# Nanobody substitutions against a TIGR03067 domain-containing protein

The target is a TIGR03067 domain-containing protein from Verrucomicrobiota.

Target sequence: MSASPNGTGPIDGIWELVRAELDGEVAPELLALKTEMELSAGAYVVRFDGVVESRGTFTQDGGPEENTLILRGTEGPNAGQVIPCIYQYVGDRLRVCYGLDGVAPTGFVTPAGADQYLASYRRMTLQE

Starting nanobody, numbered sequentially rather than by an antibody scheme: EVQLVESGGGLVEAGGSLRLSCVASGLTDNVFLMAWFRQVPGQEREFVSHIRNRDGRTYYADSVKGRFTISRDNAKNAMYLQMNELKPDDTAVYYCAAFVYRPTPITRLVPKVFWGQGTQVTVSS

A model of the two together, with the target as the first chain:
Amino acid sequence: MSASPNGTGPIDGIWELVRAELDGEVAPELLALKTEMELSAGAYVVRFDGVVESRGTFTQDGGPEENTLILRGTEGPNAGQVIPCIYQYVGDRLRVCYGLDGVAPTGFVTPAGADQYLASYRRMTLQE
Amino acid sequence: EVQLVESGGGLVEAGGSLRLSCVASGLTDNVFLMAWFRQVPGQEREFVSHIRNRDGRTYYADSVKGRFTISRDNAKNAMYLQMNELKPDDTAVYYCAAFVYRPTPITRLVPKVFWGQGTQVTVSS
């Protein structure tokens, strides 16, 4: 699937939430969750304050727009759910816009009523 | 429908204590955590403390650690903030917040946040 080629890091890693947007507004209160998104070898794990809240698999579509990310829940309350996303990865920063209602976002925006969530992450080091 | 009502704010001399309460209605098993935030006019809302619903794990901002204690009574759907050794810098409007999982399973990635109306705490020197 996705791997780390020369000169470009893969999106695999542990990603700390540093900015959240919903309904067209920044939601800094969500940072109190201390959210981590771990992406590793086609598996994802979301933790709030160190506790796993959801997990599953992810794929990165290899179509003409190589910035699509699809999360598929494998256990717990989100088992069998499909969350289409778009993403942007530059260095140690990752933005993911989640289609929370199962509809893929078309941009990195969260219009009121669209049920889209825009999360900006920073890569964590292994000591974290 | 989730509603949060804070109480217990007021005026207190430096070094004194106050106990804030937050009583919630309309909460279900969906609550992930409850938190206290505070805000000084002209500044962004600042995280104070949270308590995680499932296991009672607590977390405190460095500025209040050792002086404030958060607790919860699940039977009463109430959360408390015991504030000891109050300083003038603790003067703010204190807000109760509830972080609730959204109703659909796909939204387990981000909770919805409900806010109370706030209660004023004023610490005189």

All structures and effects described here come from computational modelling and are plausible but experimentally untested predictions.

## 1. F32W and L109T

Together, F32W in CDR1 and L109T in CDR3 are expected to reduce affinity. In the parent, F32 rests against target L33, F48 and E53, and L109 against target V46, I83 and Y98. The variant cannot be placed reliably. Extra bulk at 32 or a hydroxyl among hydrophobic neighbours at 109 could be responsible, and neither substitution is kept.

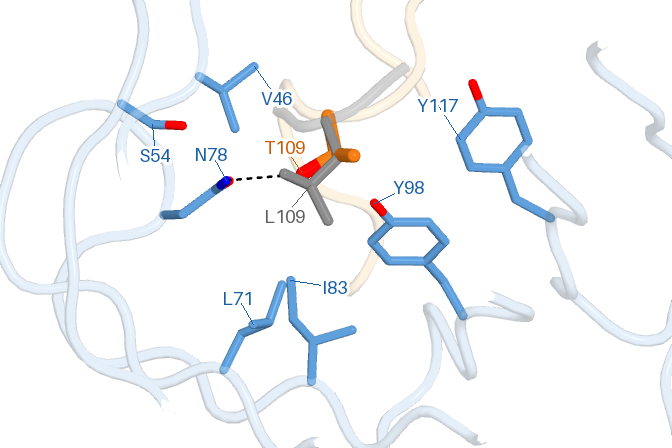
L109T near target V46, I83 and Y98, with the old side chain gray, the new one orange and target residues blue. Throughout, dashed lines are the polar contacts of just the one model drawn; the text counts only contacts that most of the models share.

## 2. R57E, F99M, T107P and V110I

The predicted effect of R57E in CDR2 with F99M, T107P and V110I in CDR3 is negative. The parent's R57 only grazes target D49, while F99 covers target E29, L30 and L33, T107 meets L100, and V110 meets L22, L30 and Y117. With no dependable model of the new complex, the cause is unresolved. The parent stays.

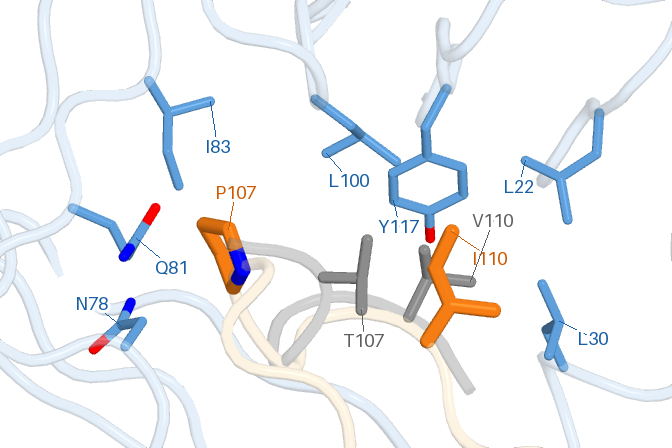
V110I and T107P with target L22, L30, L100 and Y117.

## 3. I106V

I106V in CDR3 leaves predicted affinity about the same. Valine keeps isoleucine's contacts with target I83 and L100 but loses D101, suggesting that the extra carbon contributes little. It is not adopted.

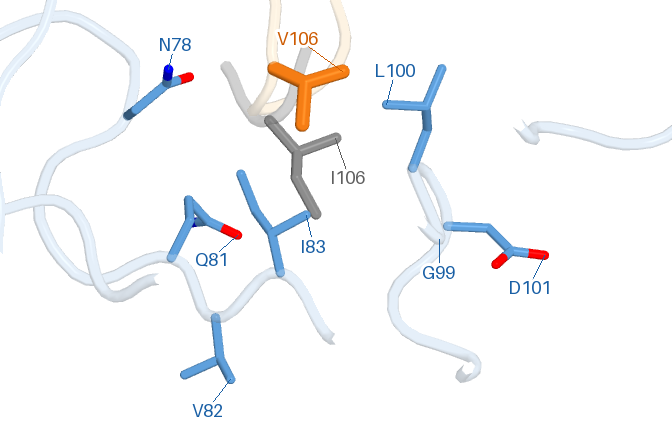
I106V beside target I83, L100 and D101.

## 4. L109I

L109I is expected to enhance affinity. Isoleucine retains target I83 and Y98 and trades V46 for Y117. Nearby, binder P105 shifts from target Q81 to L100, and binder I106 from L100 to P77. Branching closer to the backbone may suit this hydrophobic patch while resettling the loop. This variant becomes the parent.

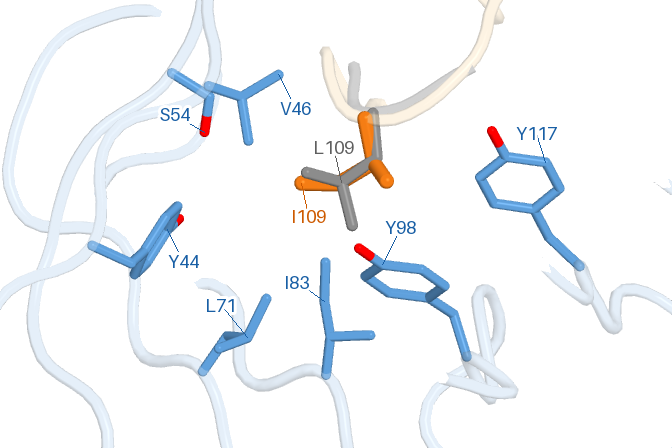
L109I among target V46, I83, Y98 and Y117.

## 5. F32I and I106P

Combining F32I and I106P has a strongly positive predicted effect. Position 32 keeps target F48 and releases target L33, which the binder's own L33 now touches. Position 106 gives up target P77 and a backbone hydrogen bond to Q81, settling against I83 and L100. Binder R52 gains target V51, and binder P105 returns from L100 to Q81. Proline may stiffen CDR3 in a useful shape, although the two contributions cannot be separated. Both substitutions are carried forward.

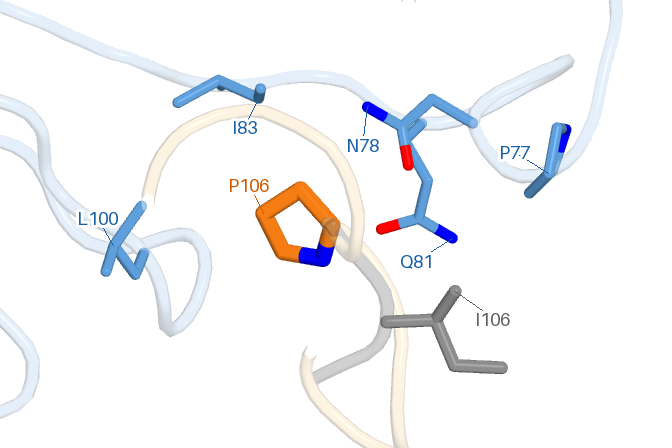
I106P with target P77, Q81, I83 and L100.

## 6. T107V

For T107V alone, the predicted effect is negative. The parent's T107 hydrogen-bonds to target N78 through both backbone and side chain. Valine, lacking the hydroxyl, keeps only the backbone bond and touches target P77. Binder R108 also loses its N78 contact and its backbone bond to target S54. In this loop arrangement, the new packing apparently fails to repay the lost polar contacts. The parent is retained.

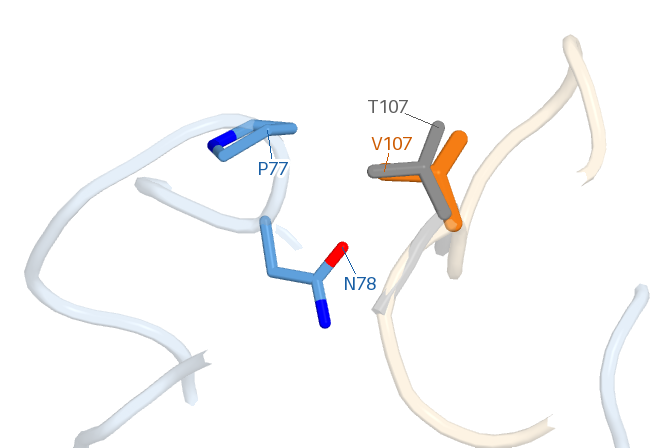
T107V next to target P77 and N78.

## 7. T107V and R108K

Pairing T107V with R108K in CDR3 is expected to reduce affinity. Here V107 leaves target N78 for I83 and L100, forming a backbone-to-backbone hydrogen bond with L100. K108 keeps target P77 and bonds to N78 through its backbone, but lacks arginine's salt bridge to E53 and backbone bond to S54. Those losses may offset valine's new packing. The pair is discarded.

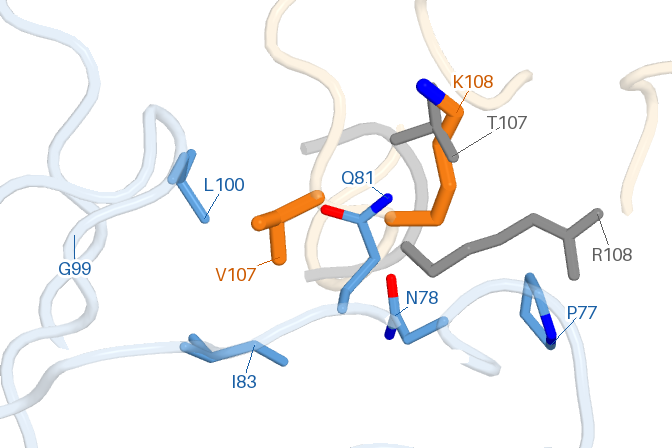
R108K and T107V near target P77, N78, I83 and L100, with the old binder laid onto the new pose.

## 8. L33R, P105L, T107V and V113T

L33R in CDR1 with P105L, T107V and V113T in CDR3 is expected to enhance affinity. Binder R33 still touches target L33 and adds a salt bridge to D49. L105 leaves target Q81 for L100, D101 and D115. V107 exchanges its N78 bonds for packing against target Q81, I83 and L100, plus the backbone bond to L100. T113 adds a hydrogen bond to its existing contact with target E29.

Elsewhere, binder R102 pairs with target D23, binder Y59 touches D49 as R52 loses its bonds there, and binder Y101 shifts its packing from E53 to P77. Valine at 107 may need these new neighbours to pay off, but no single substitution can be credited. All four enter the parent.

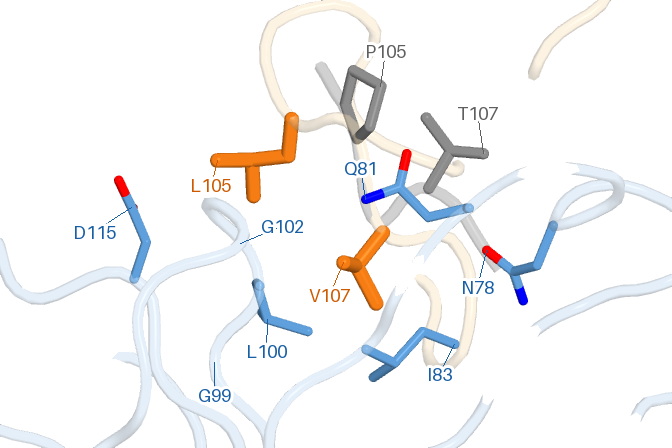
T107V and P105L near target Q81, I83, L100 and D115, with the old binder laid onto the new pose.

## 9. R33G

The predicted effect of R33G is neutral. Glycine makes no lasting contact, giving up target L33 and the D49 salt bridge, and binder K112 loses its salt bridge to target D23. Arginine at 33 therefore seems dispensable, though it remains in the parent.

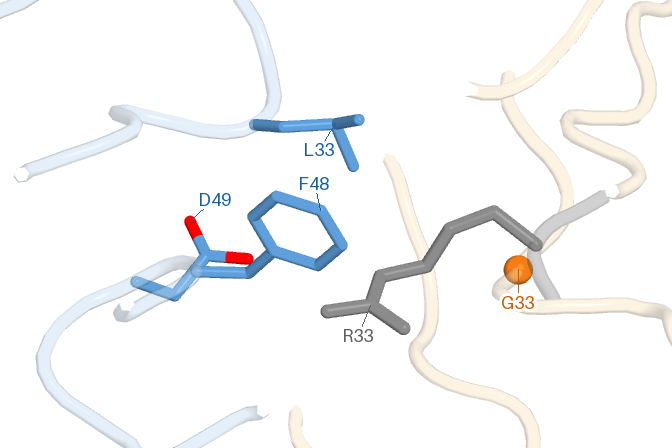
R33G beside target L33, F48 and D49.

## 10. R33K, R52K, P106G and R108W

A large reduction in affinity is expected from R33K, R52K (CDR2), P106G and R108W together. In the parent, R33 engages target L33 and D49, R52 touches V51, P106 touches D101, and R108 meets P77 and N78. The variant has no trustworthy binding geometry. Glycine might loosen CDR3 and tryptophan might crowd it, but neither is tested alone. None is kept.

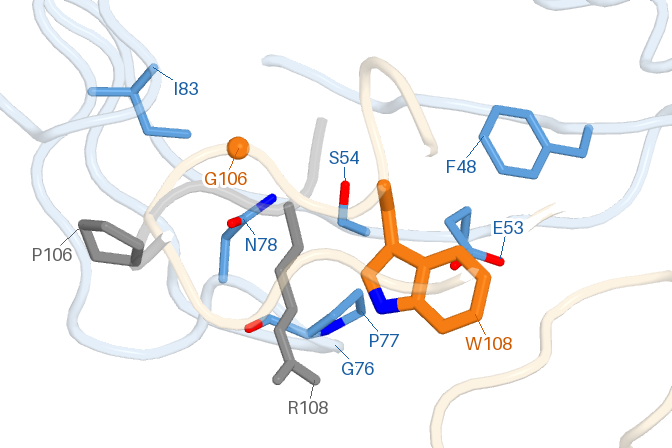
R108W and P106G near target P77, N78 and I83, with the variant laid onto the earlier design's pose.

## 11. R108K

On its own, R108K is expected to leave affinity essentially unchanged. Lysine preserves the positive charge, the packing against target P77 and the backbone bond to N78. Unlike in variant 7, the parent has no salt bridge to target E53 to lose, which may explain the tolerance. R108 stays.

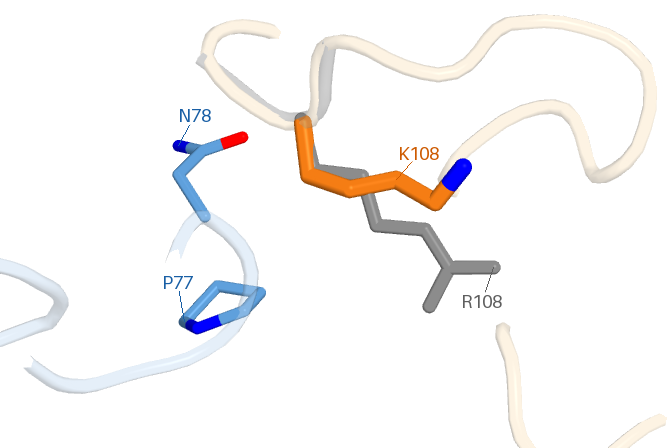
R108K beside target P77 and N78.

## 12. R33I

R33I has a negative predicted effect. Isoleucine keeps target L33 but loses the D49 salt bridge, while binder Y59 and V110 gain target K34 and L30, respectively. Because glycine loses the same bridge without penalty, the contacts do not explain the result. The branched side chain may simply fit poorly, and it is not adopted.

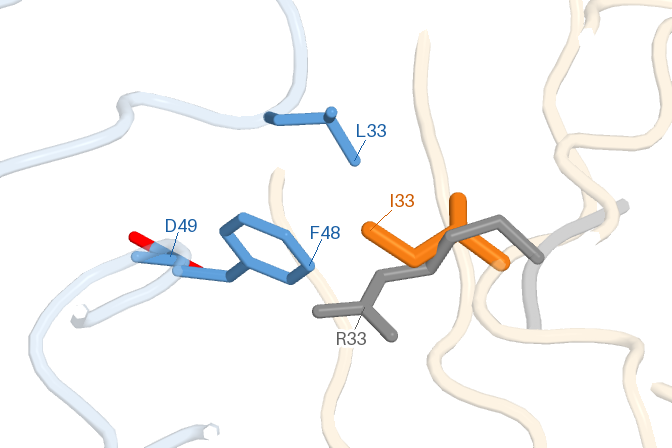
R33I with target L33, F48 and D49.

## 13. R108E

R108E is expected to reduce affinity sharply. Glutamate abandons target P77 and N78 for S54. Binder R33 gains a bond to the target F48 backbone, but binder H50, R102 and P106 lose interactions with target D49, D23 and D101, respectively. Since lysine is tolerated, repulsion from nearby target E53 is a plausible cause. The parent stands.

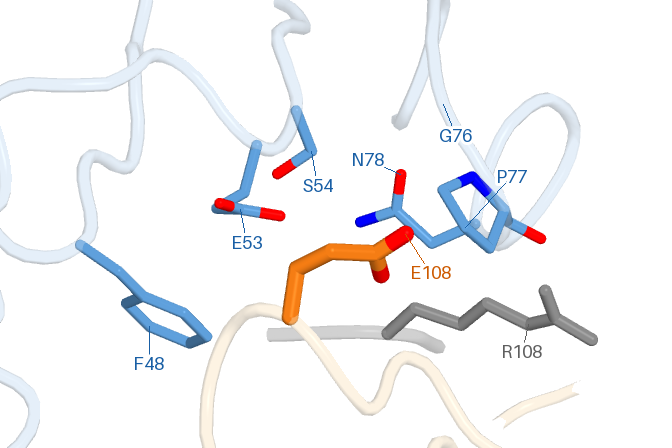
R108E near target E53, S54, P77 and N78, with the old binder laid onto the new pose.

## 14. L105R

With L105R, the predicted effect is negative. Arginine forms a salt bridge with target D115 but loses leucine's contacts with L100 and D101. Binder V107 also loses target Q81 and its backbone bond to L100. The ion pair seems a poor trade for close packing of the loop, and L105 is retained.

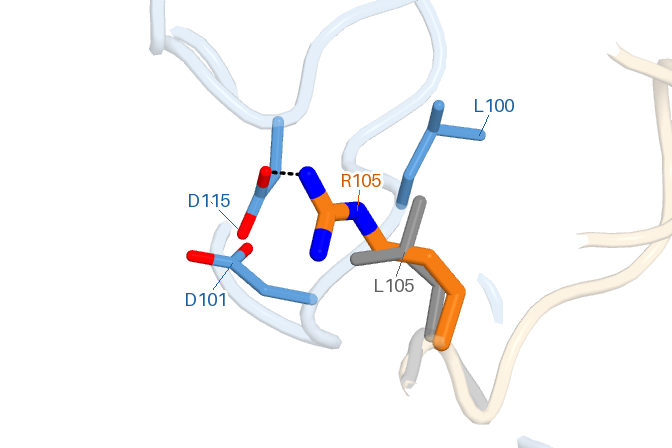
L105R among target L100, D101 and D115.

## 15. I32Q, R33K, Y59W and Y101F

The predicted effect of I32Q, R33K, Y59W (CDR2) and Y101F (CDR3) is strongly negative. Q32 keeps target F48 and adds a hydrogen bond to E53, while K33 and W59 preserve their predecessors' contacts around target D49. F101 loses tyrosine's hydrogen bond to target E53 and its P77 contact, only brushing F48 and E53. Binder V110 gains target L30, but binder H50 loses its bond to the target A32 backbone and R102 its bridge to D23. The missing hydroxyl is a plausible but unisolated cause. The parent is unchanged.

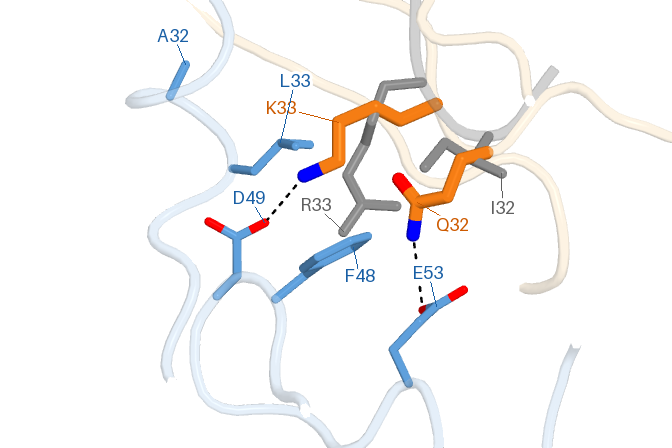
R33K and I32Q near target L33, F48, D49 and E53.

## What the predictions favor

The best design is variant 8, carrying F32I, L33R, P105L, I106P, T107V, L109I and V113T. Its interface is confidently modelled, and its predicted affinity is far better than that of the starting nanobody.

Final sequence: EVQLVESGGGLVEAGGSLRLSCVASGLTDNVIRMAWFRQVPGQEREFVSHIRNRDGRTYYADSVKGRFTISRDNAKNAMYLQMNELKPDDTAVYYCAAFVYRPTLPVRIVPKTFWGQGTQVTVSS

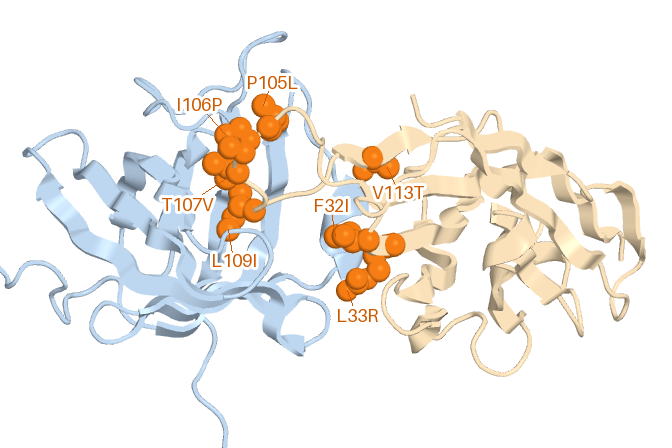
The final complex, with the target pale blue, the binder pale orange and side chains that differ from the start as orange spheres.

The predictions favor a largely hydrophobic CDR3. Binder L105, P106 and V107 cover the region around target I83, L100 and D101, I109 and V110 meet Y117 and its neighbours, and F99 and P111 cover target L30 and L33. Isoleucine is preferred over leucine at 109, whereas I32 (against target F48) and P106 are supported only as a pair, and V107 only alongside L33R, P105L and V113T.

Polar partners accompany the target's acidic residues: binder H50 for D49, Y101 for E53, T113 for E29, and R102 and K112 for D23. Binder position 108 accepts arginine or lysine in the final setting, and position 33 accepts arginine or glycine. The models argue against glutamate at 108, isoleucine at 33, and trading the packing of L105 for a salt bridge.